Designing a minibinder for Haliangium ochraceum inorganic diphosphatase

Target sequence: MNLLHDLQHRDKHGHVRVVVEVPRGSSVKLKYDEHTRTFVWSRTLTLGVVYPYDFGFLPQTLAGDGDALDALVFAEASSYPGVVVPGRPLGALRVEQQRPGQAVRRNDRILVAPLYAHRQDALEDIDRVAERVRDEIQAFFAASLALTGKTVRFCGWADAAEAEKIVDEAHARYSQRRQRRQANRRRPRN

Starting binder sequence: SRRRILTQAEARRYARAYLRRKGIDPDRVEFVAQAQLDKKGRDAVFLLYIDPSGRRRIATVPVDR

All structures and binding effects here are computed rather than measured, and they may be mistaken.

Is the binder mutant Q36D/L37N/D38E/D43L a help, a hindrance, or neither? A large hindrance, by prediction. In the starting binder, Q36, L37 and D38 lie along the target's V152–F154 strand, while D38 and D43 form salt bridges to target R153. The mutant cannot be placed reliably. Losing a bridge and making position 37 polar may both contribute.

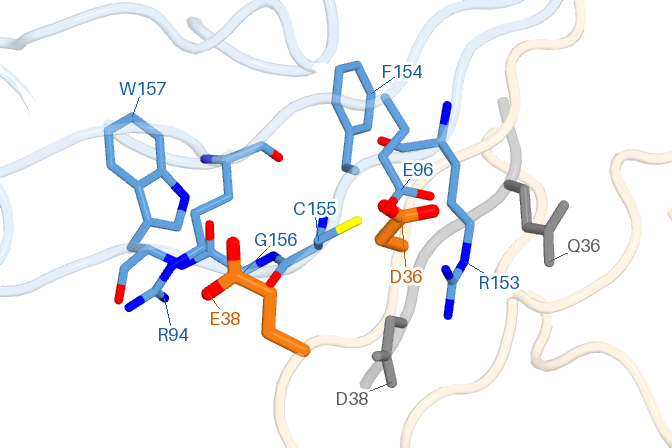
Q36D and D38E overlaid on the earlier pose near target R153 and F154, with old side chains gray, new ones orange and target residues blue. Each close-up shows one of several predicted models, with close polar atoms joined by dashes; the discussion ignores those that don't recur across predictions.

Is binding enhanced by I5L/E30R/Q36M/L37I? Yes, it is predicted to be, and this mutant becomes the current lead. Loop residue L5 keeps isoleucine's contacts, adds target Q98 and V152, and hydrogen-bonds to Q98 through its backbone. Binder I37 still meets target F154, R30 grazes target L47, and M36 loses its backbone bond to target V152. Leucine's fit may explain the gain, but no mutation is isolated.

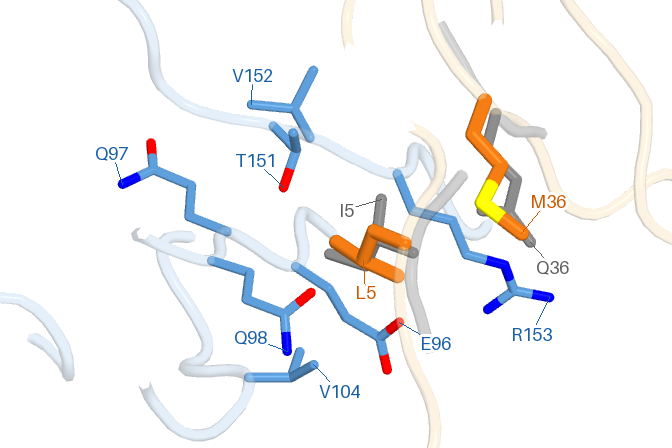
I5L and Q36M beside target E96–Q98, V104 and T151–R153.

What is the call on R4S/D38P: keep, cut, or indifferent? Cut; predicted binding worsens. Position 4 only brushes target Q98 either way. Binder P38 gives up the salt bridge and contact with target R153, plus the backbone bond to F154. Proline has no amide hydrogen to donate, which probably disrupts strand pairing.

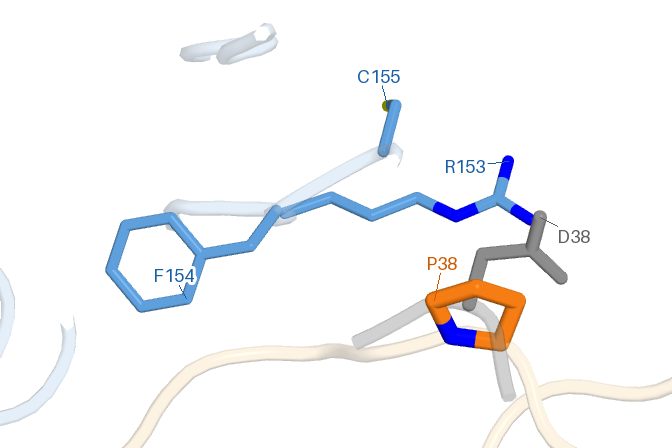
D38P beside target R153, F154 and C155.

A35S/D38G: keep or toss? Toss; modelled binding falls sharply. Binder S35 still touches target F154, and G38 keeps its backbone bond there, but position 38 no longer reaches target R153. A flexible glycine, or a hydroxyl against the aromatic ring, could be responsible.

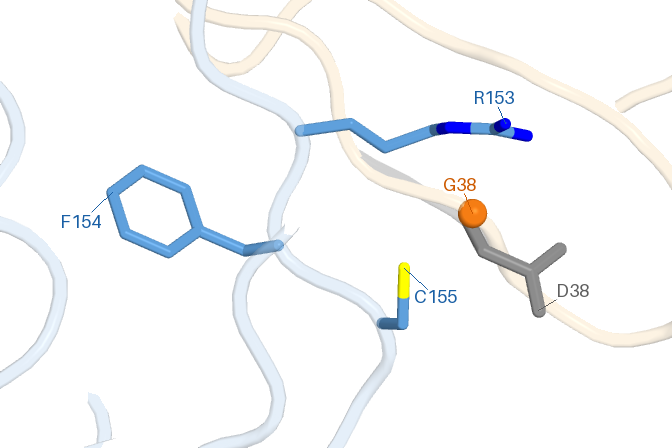
D38G beside target R153, F154 and C155.

Does binding survive L6F/A33K/A35G/I37V intact? No, it is predicted to weaken greatly, leaving no trustworthy pose. In the lead, L6 skims target T151, A33 rests on target helix residues A142 and A143, and A35 and I37 touch target F154. Lysine may crowd the helix, while glycine and valine offer the ring less surface.

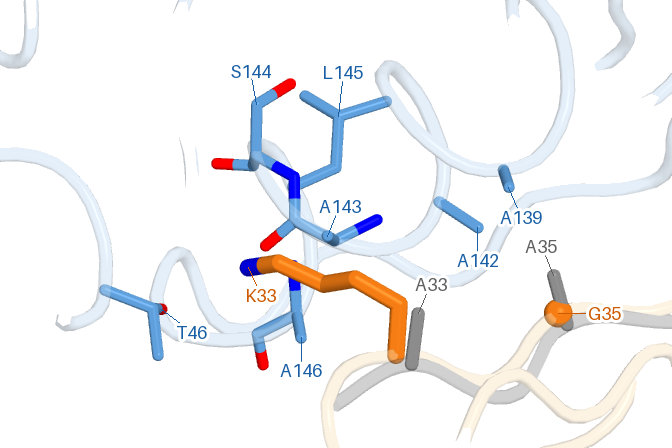
A33K and A35G overlaid on the earlier pose near target A139 and A142–A146.

Would T7S/D38Y help, hinder, or do neither? Neither, really, in the prediction, so the lead stands. Binder S7 touches target T151 more lightly than threonine does. Y38 loses the salt bridge but still lies against target R153 and keeps the backbone bond to F154. This suggests that the charge at 38 is dispensable when those contacts remain.

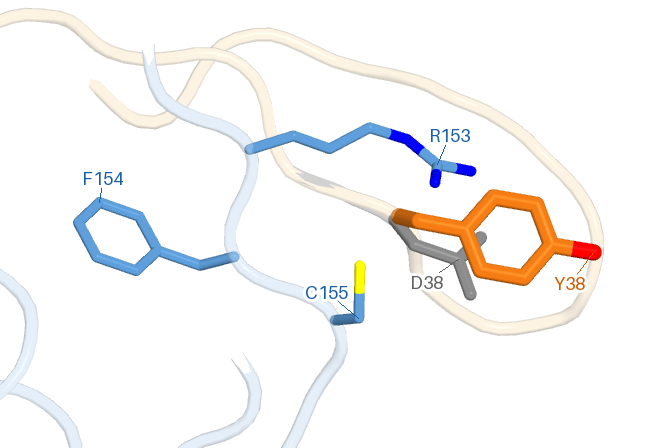
D38Y beside target R153, F154 and C155.

Does V32P/Q34V enhance binding? Yes, computed binding improves, and both mutations join the lead. Binder position 32 loses faint contacts with target A143 and A146, while V34 gains one with A142. Elsewhere, binder L6 and Q8 form hydrogen bonds around target K150 and T151. Proline may stiffen the loop and valine may steady the following strand.

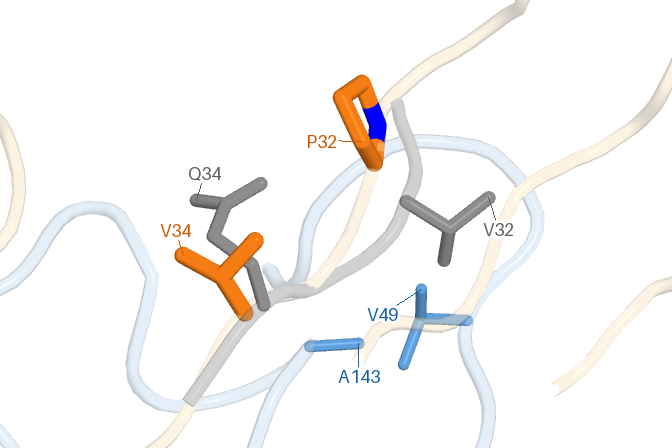
V32P and Q34V with target V49 and A143.

Keep, cut, or indifferent on R2E/D51F? Keep; predicted binding improves, making this the current lead. Neither position contacts the target steadily, before or after, so the effect appears indirect. Binder R3 gains a salt bridge to target E96 and a backbone bond to Q98, while the recent L6 and Q8 bonds disappear.

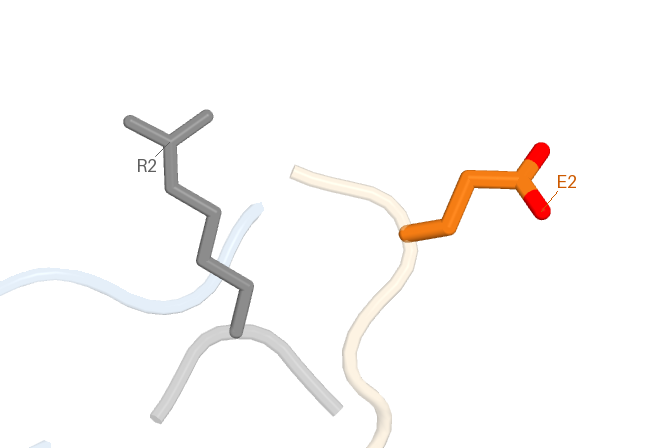
R2E with the old binder overlaid on the new pose and no target residue close enough to draw.

Keep or toss I37R/D43S? Toss; expected binding is far weaker, and the placement is uncertain. In the lead, I37 lies against target F154 and D43 pairs with target R153. The mutant removes that acid and puts a positive charge near the target's arginine, both plausibly unfavorable.

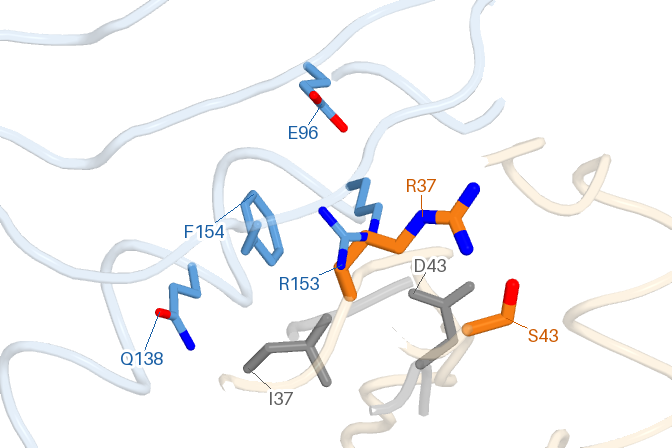
I37R and D43S overlaid on the earlier pose near target E96, Q138, R153 and F154.

Does binding come through R3F/A35G/M36S/F46E intact? No, the prediction is much worse and yields no dependable pose. The mutations remove the binder's bridge to target E96 and shrink side chains touching target F154 and R153. They also replace the ring covering target D135, Q138 and A139 with an acid, which D135 may repel.

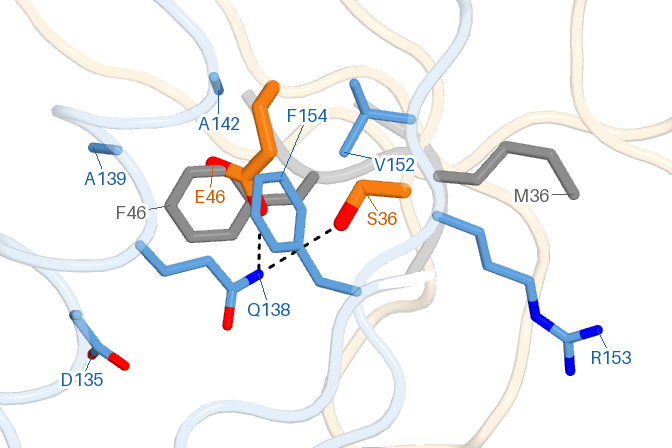
F46E and M36S near target D135, Q138, A139 and V152–F154.

What is the verdict on S1G/V63I: help, hindrance, or neither? Neither; predicted binding hardly moves, and the lead stays. Both positions lie near the binder's ends, without lasting target contact in either version.

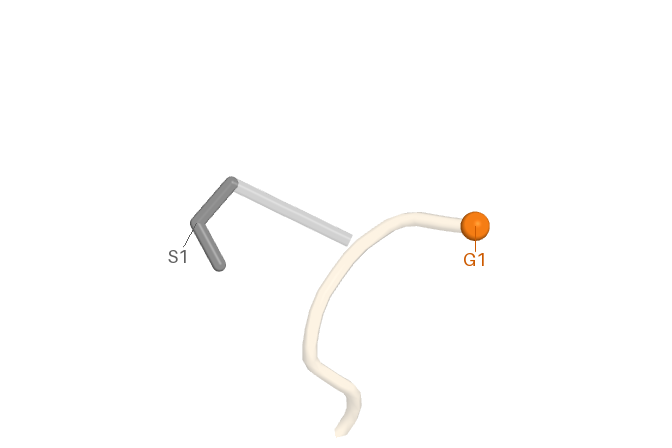
S1G with the old binder overlaid on the new pose and no target residue close enough to draw.

Is binding enhanced by R3L/Q8E/D43P/F46Y? No, it is predicted to be greatly diminished, with no settled pose. Binder R3 and D43 can no longer form their bridges to target E96 and R153. Q8, which touches target A146, gains a charge, and F46 gains a hydroxyl beside the target helix. The lost bridges are plausible causes, though the effects cannot be separated.

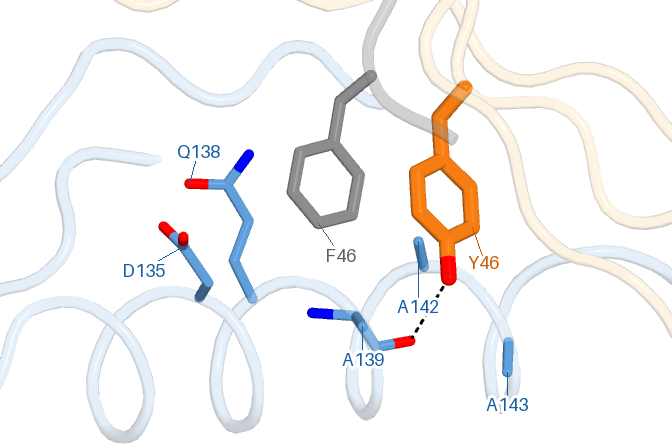
F46Y near target D135, Q138, A139, A142 and A143.

Is A35D/D38E one to keep, cut, or shrug at? Cut; modelled binding drops steeply and the pose becomes unreliable. Binder E38 preserves the charge facing target R153 but lengthens the side chain. Since position 38 accommodates tyrosine, the likelier problem is D35, an acid where alanine meets target F154.

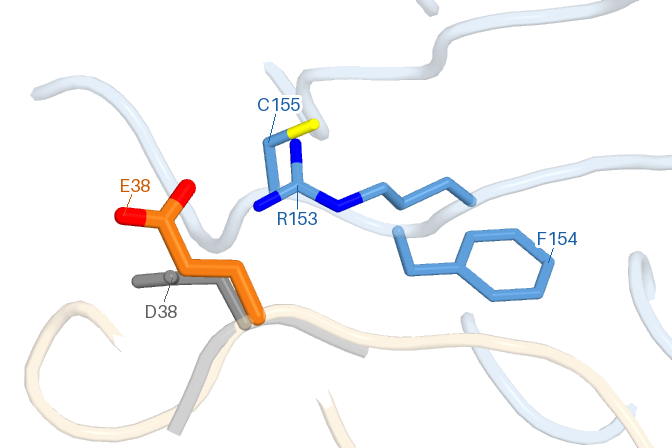
D38E beside target R153, F154 and C155.

A33V/V34S/A35Q/M36L: keep or toss? Toss; predicted binding is far worse, with no clear placement. The lead's A33 sits against target A139 and A143, and its A35 against target F154, so larger residues may not fit. The mutant also alters V34, near target A142, and M36, which pairs with the target strand.

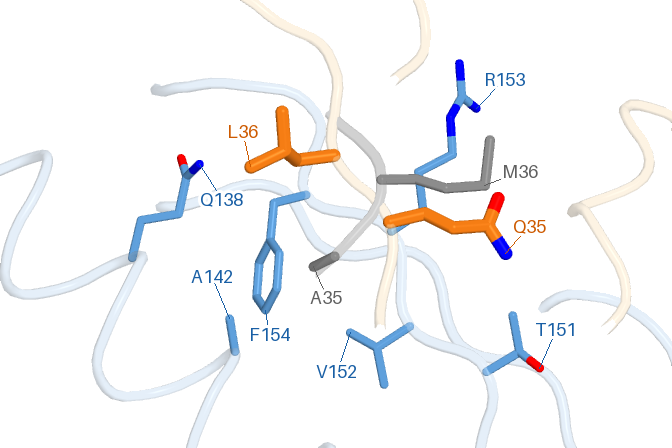
A35Q and M36L near target Q138, A142 and T151–F154.

Does binding survive R3K/F46L intact? No, computed binding weakens greatly. Binder K3 keeps the bridge to target E96 but loses the backbone bond to Q98. L46 touches target Q138 and F154, abandoning D135 and A139. Binder A33 and L48 also leave target A139, suggesting a looser hold on the helix.

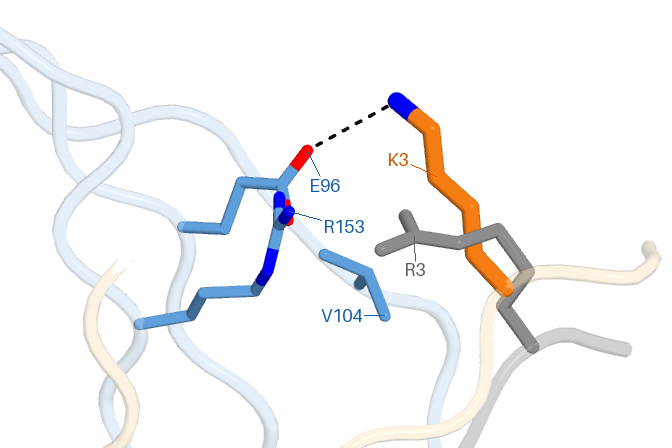
R3K beside target E96, V104 and R153.

Does A11L/V63I help, hinder, or do neither? Neither, according to the prediction, and the lead is retained. Binder helix residue L11 just reaches target T151, which alanine does not, while I63 stays clear. Small gains and losses elsewhere seem to cancel.

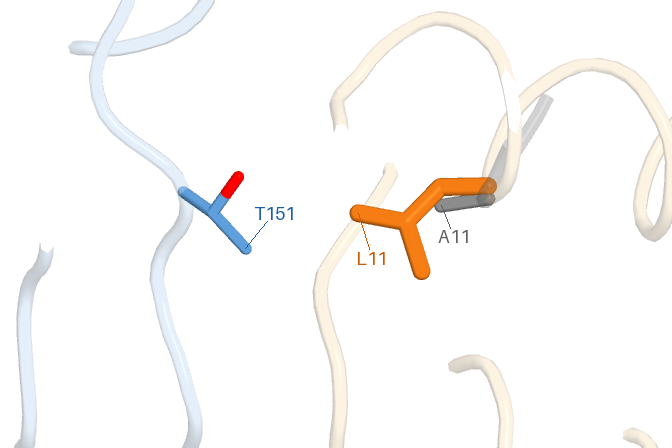
A11L beside target T151.

Is binding enhanced by V29A/V63I? No, predicted binding is essentially unaltered, so neither mutation is kept. Both loop positions lack steady target contact before and after, and only minor contacts shift elsewhere.

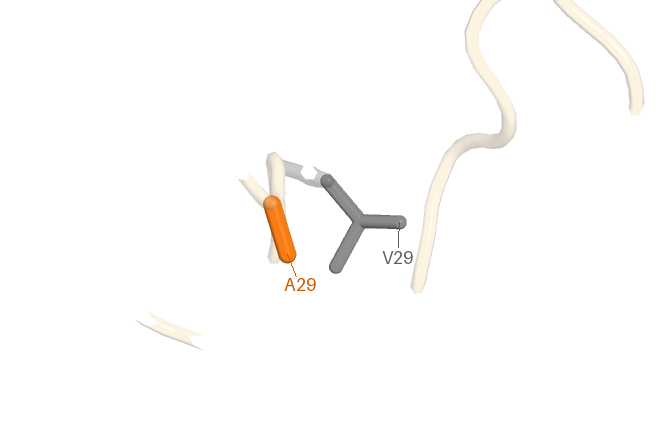
V29A with no target residue close enough to draw.

The best design overall carries R2E/I5L/E30R/V32P/Q34V/Q36M/L37I/D51F. It is predicted to bind far better than the starting binder, with a confidently modelled interface.

Final binder sequence: SERRLLTQAEARRYARAYLRRKGIDPDRVRFPAVAMIDKKGRDAVFLLYIFPSGRRRIATVPVDR

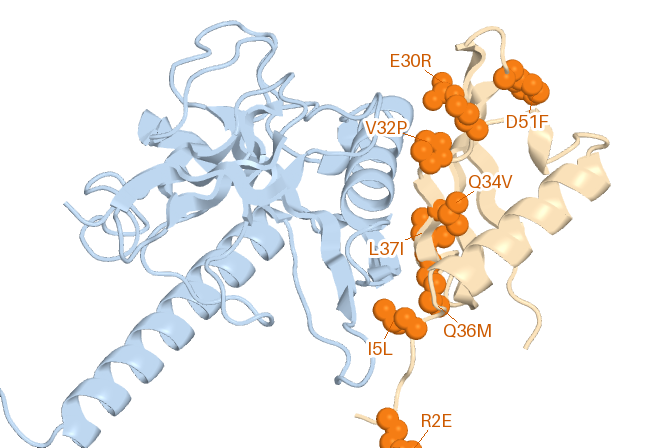
The final complex, with the target pale blue, the binder pale orange and side chains that differ from the start shown as orange spheres.

The predictions favor a binder strand that pairs with target V152–F154 through the backbone at positions 36 and 38, with small A35 and hydrophobic I37 against target F154. Position 38 appears to need both that backbone bond and a side chain lying against target R153, as aspartate and tyrosine provide. Binder D43 supplies an acid for that arginine. In the binder's N-terminal loop, they favor R3 for target E96 and Q98, and L5 across target Q97, Q98, V104 and T151–R153. Against the target's D135–A143 helix, they favor small A33 and aromatic F46, supported by L48 and I58.

The predictions disfavor proline or glycine at binder position 38, polar or charged residues at 35 and 37, bulk at 33, and replacing R3, A35, D43 or F46. These warnings all come from combined mutations, so each is an inference.